# Reading an Antibody Interface on a Fido Domain

The target was a Fido domain-containing protein from Desulfurobacterium indicum. Its site combined helical surfaces, neighbouring loops and the N-terminus.

Target sequence: MVKLALHVHKKSIKNFGGRDGIRNKGLLISSIYTPCQTFGDFEPYSNDLEKISKILELIIKNHPFFDGNKRTAYLLTRILLRYIGFDIEATEDEKFNFLIKIAKNEITFSEIKNWIEKHIIRV

Starting antibody Fv: VH: QVQLVQSGAEVKKPGSSVKVSCKASGGNSRLYIVSWVRQAPGQGLEWMGGINLILGTLNYAQKFQGRVTITADESTSTAYMELSSLRSEDTAVYYCARHNLVVDAPAFWGQGTLVTVSS VL: DIVMTQSPDSLAVSLGERATINCKSSQSILDPKVQINFLAWYQQKPGQPPKLLIYWASRRLSGVPDRFSGSGSGTDFTLTISSLQAEDVAVYYCQQDLEGVLTFGQGTKVEIK

Predicted structure:
Amino acid sequence: MVKLALHVHKKSIKNFGGRDGIRNKGLLISSIYTPCQTFGDFEPYSNDLEKISKILELIIKNHPFFDGNKRTAYLLTRILLRYIGFDIEATEDEKFNFLIKIAKNEITFSEIKNWIEKHIIRV
Amino acid sequence: QVQLVQSGAEVKKPGSSVKVSCKASGGNSRLYIVSWVRQAPGQGLEWMGGINLILGTLNYAQKFQGRVTITADESTSTAYMELSSLRSEDTAVYYCARHNLVVDAPAFWGQGTLVTVSS
Amino acid sequence: DIVMTQSPDSLAVSLGERATINCKSSQSILDPKVQINFLAWYQQKPGQPPKLLIYWASRRLSGVPDRFSGSGSGTDFTLTISSLQAEDVAVYYCQQDLEGVLTFGQGTKVEIK
């Protein structure tokens, strides 16, 4: 998971710019690890949407990278969703408003999960 | 919880090939990342290779490059390892292991498949 | 491939005493970007598959007893069993995964003295 997040961040900086690098490695590790402690490890994987939603929230709120935290968190969310047979279908305005609400702490975890569930499509 | 169930024991002749299956069942049966590890009688663990289905990548240990083929069928939640040009020193128990995505390590192991290579 | 070398090959320890297993890598397995050593420790009992105990050199997997601890960084790592119990008789392996090609140490057999 940490290796995947680093790969996604590097791609995000390459495609959209910003300062590369990790601002706080401890926050990166906790943003990824805390959801798995809350639900156990990925065994069982019955709560994949909850884990993915929590990782998205924590990367955005904890800001572990210098730049590209929202972009990295969202792209990582899409990659993990695609592996389990889903993707997000949302307009750029819906996406922007959603991510900004997370960053401003204006949306609860339950609402984050519900937003993802409302916007996923099977692929 | 998830269980990895491997195909049964096999007896093979030198020069032949073996294909071992590894099916994830129960709980979340997604494969994600699967490693193949073998253990000859009385010997240590030896990683053969692995498949990363999230990134779509394959890695093989240098020793097995050219003889091992790892594939997966996500529709049946089954990974496969095929070892060709078998020799007597390939007699071993072959394990599949699904990685824990958080810890980046093999964590959920199959029961093992004994492959015996004898003339 | 990165070579992992364990010492000792076998170890006899009295019940309740400390067991110490060392693992050395042929090159550093510390990822410089995140400062994580991608090193794991496994326990294997006869006739059973390996069981993951420790990841990232020092973190215990959920359900692993507190007497198991891992330490070290770079090339030198240690698994410690603070008070050996009868059920800890097993072979222990270290394993690295810095760059997606995994390697195991040769194993250390732990026995009751």

All structures and binding outcomes here came from prediction, and none was measured. Binder residues are labelled heavy or light and numbered sequentially along each chain, not by an antibody scheme. Each candidate was built on the incumbent, the best design so far.

## 1. Heavy D104P

Heavy D104P made predicted binding far weaker. This CDR-H3 aspartate had hydrogen-bonded to the backbone of target M1. Proline lacks that polar side chain and restricts loop shape, and either change could explain why no reliable pose emerged.

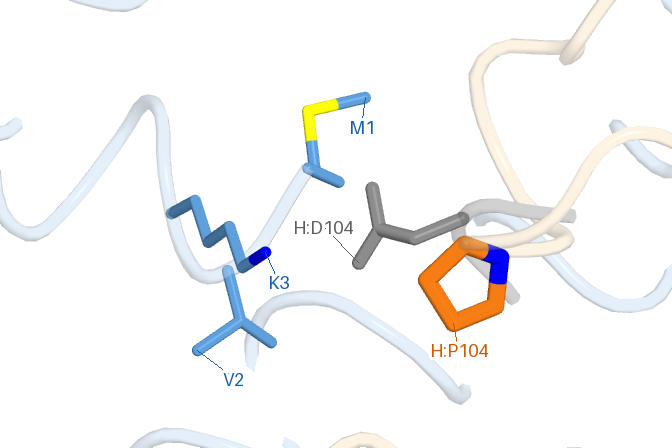
Heavy D104P beside target M1, V2 and K3, with the old side chain gray, the new one orange and target residues blue. Throughout, dashed lines are the polar contacts of just the one model drawn; only those that persist from model to model count as bonds in the text.

## 2. Heavy L53D + light Y55D

Heavy L53D + light Y55D gave a far poorer predicted binder. The CDR-H2 leucine had rested against target Y83, while the framework tyrosine packed and hydrogen-bonded with target Y33. Carboxylates probably suited these aromatic neighbours badly, though the new arrangement was uncertain.

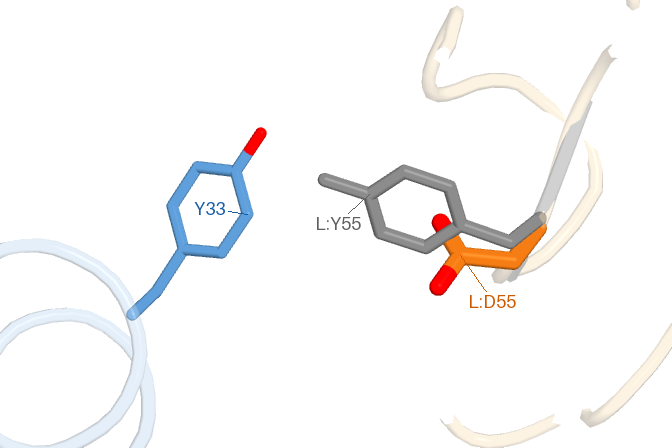
Light Y55D near target Y33, overlaid on the earlier pose.

## 3. Light D97F

Light D97F left predicted binding about the same and was not kept. This CDR-L3 position lost its salt bridge to target K3 but retained its backbone hydrogen bond. The pose shifted and shed some light-chain packing, perhaps offset by new salt bridges from heavy R30 to target D48 and light K33 to target D20.

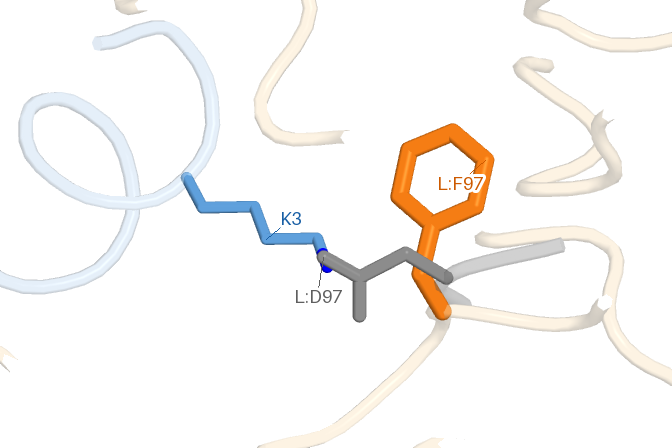
Light D97F beside target K3.

## 4. Heavy I54Q + heavy L101K

With heavy I54Q + heavy L101K, predicted binding was much weaker. The isoleucine had contacted target L4 and Y83, and the leucine target M1. No dependable pose remained, plausibly because polar groups are costly to bury against such surfaces.

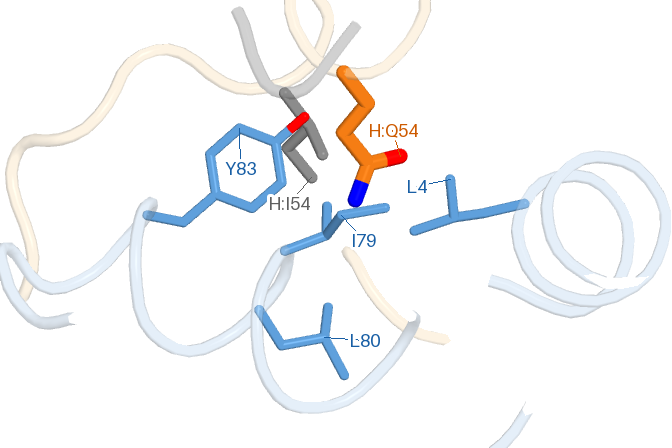
Heavy I54Q among target L4, I79, L80 and Y83.

## 5. Heavy N28T + heavy D104Y

Heavy N28T + heavy D104Y produced a much poorer predicted binder that could not be placed reliably. The original residues had hydrogen-bonded to target D48 and the target M1 backbone, respectively. Candidate 1 cast suspicion on losing the aspartate, but this pair could not separate the effects.

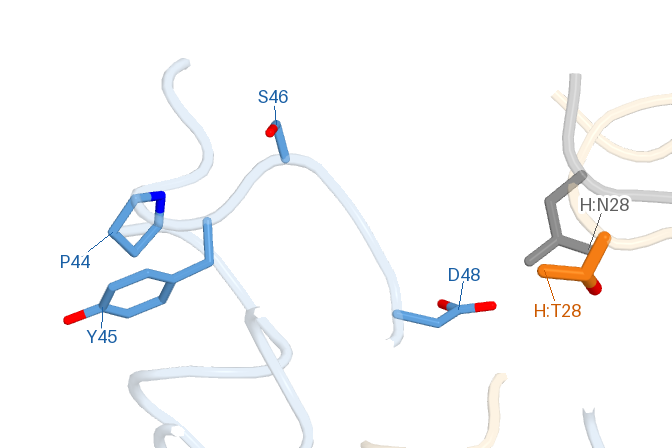
Heavy N28T near target P44, Y45, S46 and D48.

## 6. Light I36T + light L98F

Light I36T + light L98F weakened predicted binding and left the pose in doubt. The CDR-L1 isoleucine had covered target I29, and the leucine's backbone had hydrogen-bonded to target K3. Threonine may have offered too little nonpolar surface, or phenylalanine may have disturbed CDR-L3.

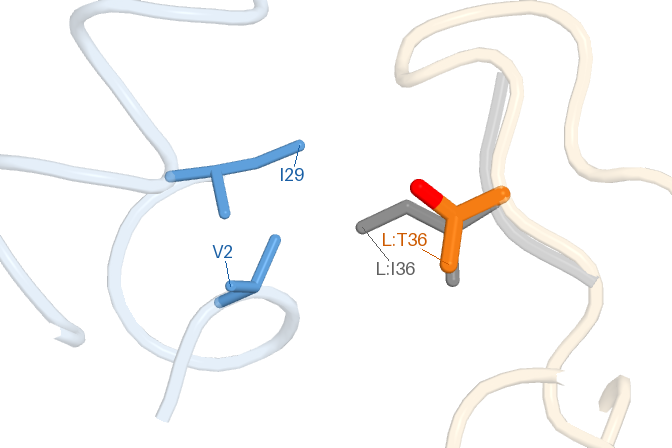
Light I36T near target V2 and I29, overlaid on the earlier pose.

## 7. Light W56F

After light W56F, predicted binding was essentially unchanged, and the incumbent stayed. The CDR-L2 tryptophan had lain against target V2 and I29, whereas the smaller ring found no consistent partner. New packing between heavy F108 and target D41 may have compensated.

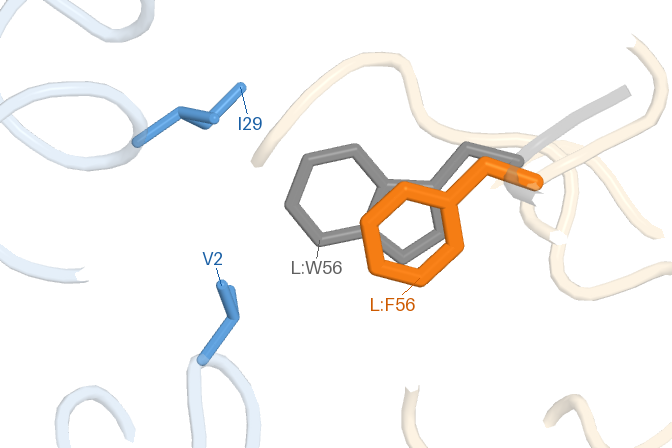
Light W56F beside target V2 and I29.

## 8. Heavy I54F + light R59Y

Heavy I54F + light R59Y was a poorer predicted binder. The isoleucine had fitted against target L4 and Y83, and the arginine against target Y33. Rigid rings may have fitted less well, but there was no trustworthy pose to show it.

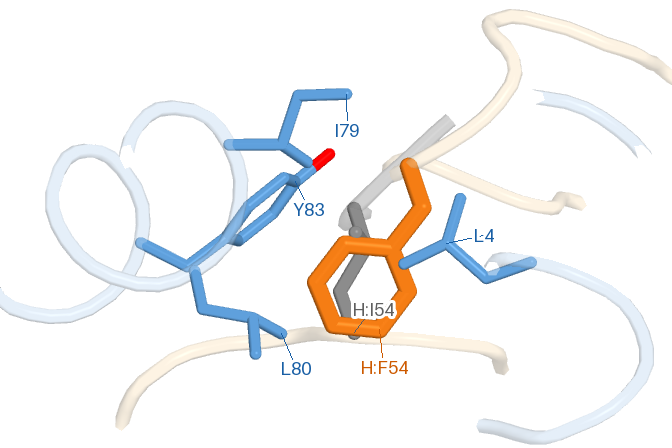
Heavy I54F among target L4, I79, L80 and Y83.

## 9. Heavy L53F + heavy L101V

For heavy L53F + heavy L101V, predicted binding was weaker and the pose unresolved. The leucines had met target Y83 and M1, respectively. Both replacements were hydrophobic, suggesting that shape also mattered at one or both positions.

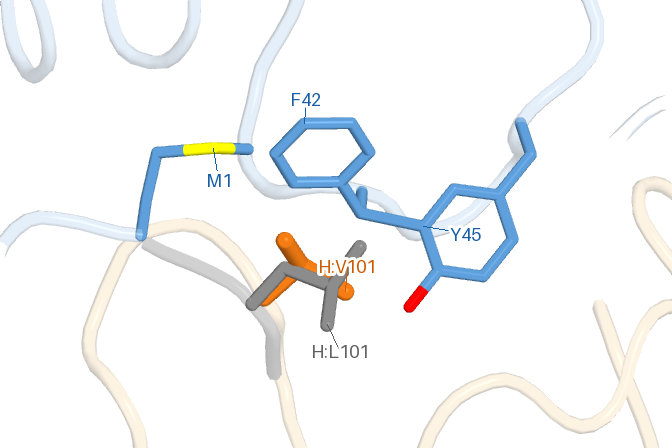
Heavy L101V near target M1, F42 and Y45, overlaid on the earlier pose.

## 10. Heavy L101W + light F38E

Heavy L101W + light F38E sharply weakened predicted binding, leaving no credible pose. Bulky tryptophan may have disrupted the leucine's backbone hydrogen bond with target M1. Glutamate, although opposite in charge to target K3, removed the ring that had supported that lysine.

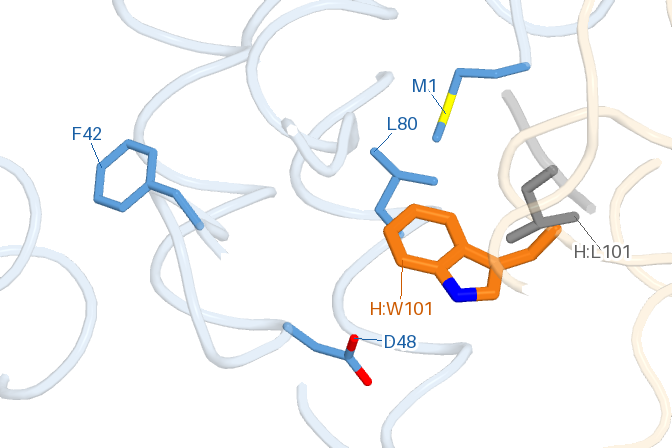
Heavy L101W among target M1, F42, D48 and L80.

## 11. Heavy Y32G + light I36Y

Heavy Y32G + light I36Y was a better predicted binder and became the incumbent. Glycine gave up hydrogen bonds to target D48 and Y83 and only grazed the latter, while the new tyrosine maintained packing with target I29. Elsewhere, heavy L101 reached target Y83, heavy R30 hydrogen-bonded to the backbone of target V123, and light K33 met target L6. Removing the CDR-H1 ring may have let the loops settle, though neither substitution was tested alone.

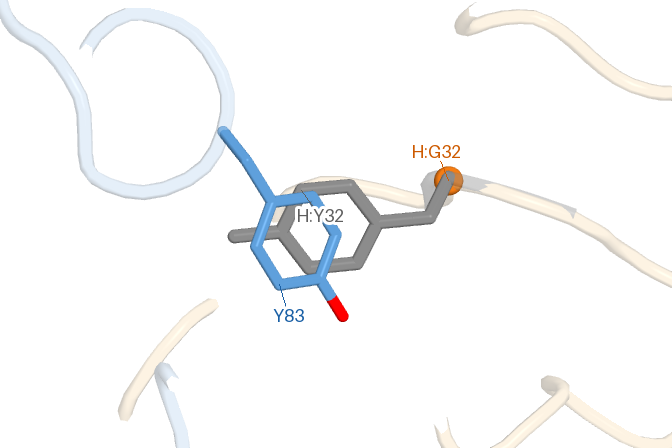
Heavy Y32G beside target Y83, with the old binder overlaid on the new pose.

## 12. Heavy D104F + heavy F108A

Heavy D104F + heavy F108A yielded far weaker predicted binding and no convincing placement. The aspartate had bonded to the target M1 backbone and contacted target K3, whereas heavy F108 had only brushed target D41. Losing the aspartate therefore seemed the likelier cause.

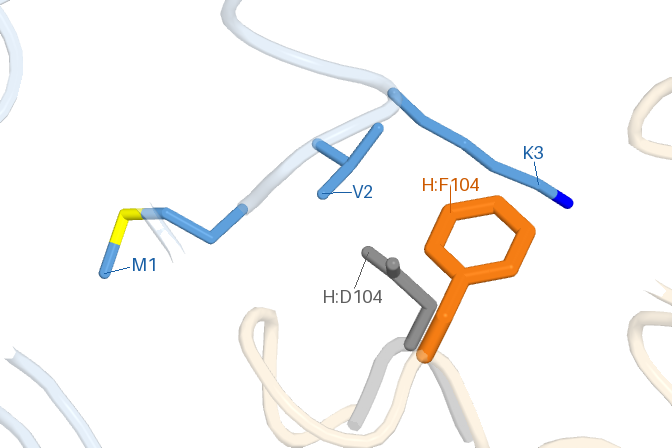
Heavy D104F near target M1, V2 and K3, overlaid on the earlier pose.

## 13. Heavy L55K + light R59Q

Heavy L55K + light R59Q made a far poorer predicted binder, with uncertain geometry. The leucine had covered target L4 and H7, and the arginine had packed and hydrogen-bonded with target Y33. Placing a charge on the former patch, or shortening the reach to the latter, could have been responsible.

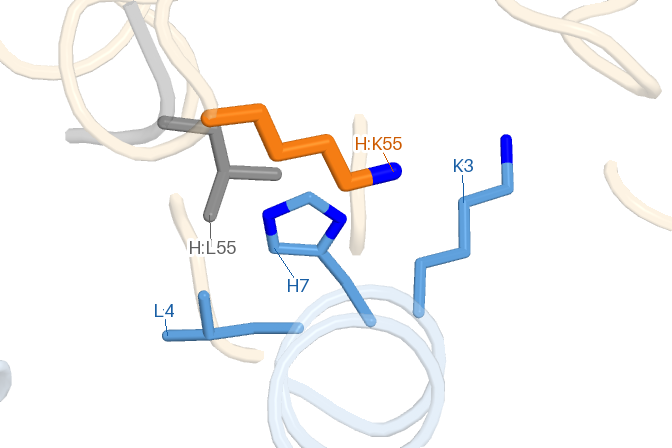
Heavy L55K beside target K3, L4 and H7.

## 14. Heavy N28S + heavy G32P

With heavy N28S + heavy G32P, predicted binding was weaker. In the incumbent, the asparagine hydrogen-bonded to the backbones of target G40 and Y83 and leaned on target Y45. The shorter serine kept only the bond to target Y83. Proline added packing there, but may also have constrained CDR-H1.

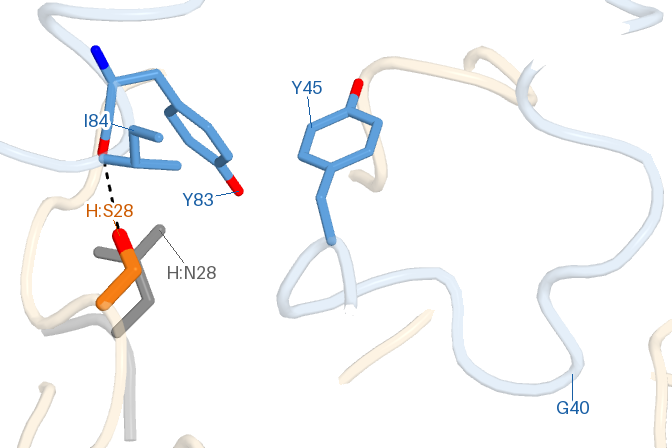
Heavy N28S among target G40, Y45, Y83 and I84.

## 15. Heavy L55I

Heavy L55I strengthened predicted binding and was carried forward. Leucine had touched target L4 and H7, while isoleucine touched only the histidine. The side chain stayed hydrophobic with different branching, but the contacts did not explain the gain.

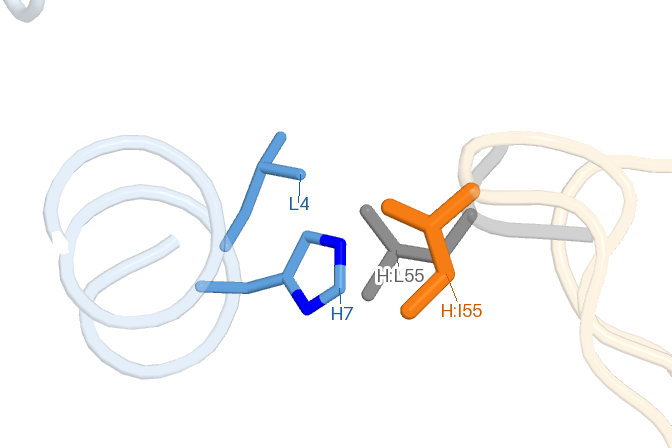
Heavy L55I beside target L4 and H7.

## 16. Light P32R + light Y55W

Light P32R + light Y55W gave a better predicted binder, and both were kept. Arginine lost proline's backbone hydrogen bond to target K25 and scarcely reached that residue. Tryptophan exchanged a hydrogen bond to target Y33 for packing against target Y33 and Q37. Heavy I54 and heavy R98 lost contacts with target Y83, as did light V34 with target L6. The broader ring may have outweighed these losses, but its contribution was not isolated.

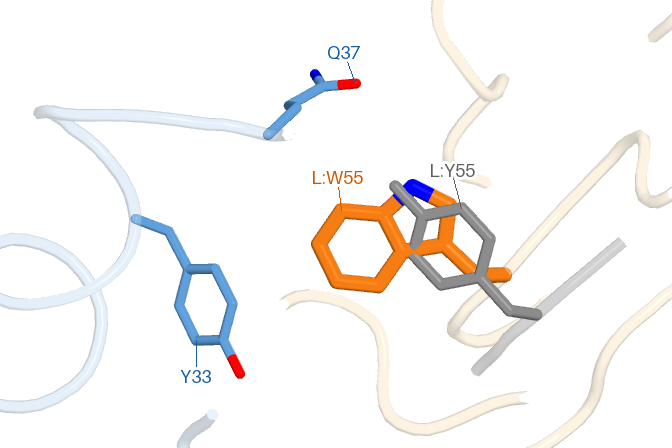
Light Y55W beside target Y33 and Q37.

## The final design and its lessons

Candidate 16 was the best overall and a far better predicted binder than the start. It carried heavy Y32G + heavy L55I + light P32R + light I36Y + light Y55W.

Final sequence: VH: QVQLVQSGAEVKKPGSSVKVSCKASGGNSRLGIVSWVRQAPGQGLEWMGGINLIIGTLNYAQKFQGRVTITADESTSTAYMELSSLRSEDTAVYYCARHNLVVDAPAFWGQGTLVTVSS VL: DIVMTQSPDSLAVSLGERATINCKSSQSILDRKVQYNFLAWYQQKPGQPPKLLIWWASRRLSGVPDRFSGSGSGTDFTLTISSLQAEDVAVYYCQQDLEGVLTFGQGTKVEIK

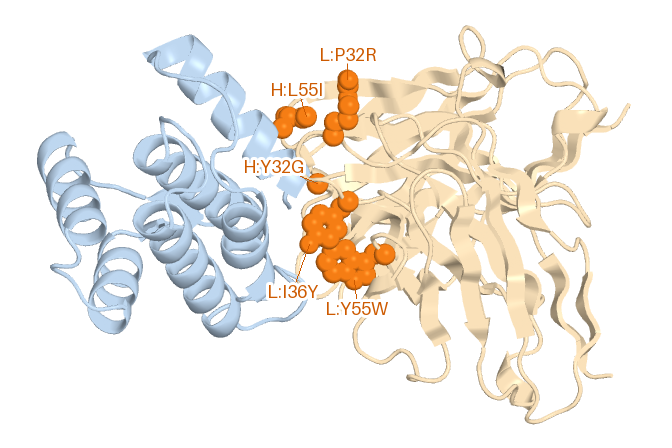
The final complex, with the target pale blue, the binder pale orange and side chains that differ from the start as orange spheres.

The predictions favored a CDR-H3 anchored at the target's N-terminus. Heavy L101 and heavy V102 made backbone hydrogen bonds with target M1 while packing against nearby aromatics, and heavy D104 added its own bond to that backbone. In CDR-H1, the favored combination was asparagine at heavy 28, reaching the target backbone, with glycine at heavy 32.

Around this anchor, the models favored aliphatic side chains at heavy 54 and 55 against target L4 and H7, and aromatics at light 36, 38 and 55 against target I29, K3 and Y33, respectively. Most of these preferences rested on paired substitutions. The light D97 salt bridge and light W56 packing appeared more negotiable.

The predictions argued against replacing heavy D104, reshaping heavy L101, or putting charged and small polar side chains where nonpolar ones packed against the target.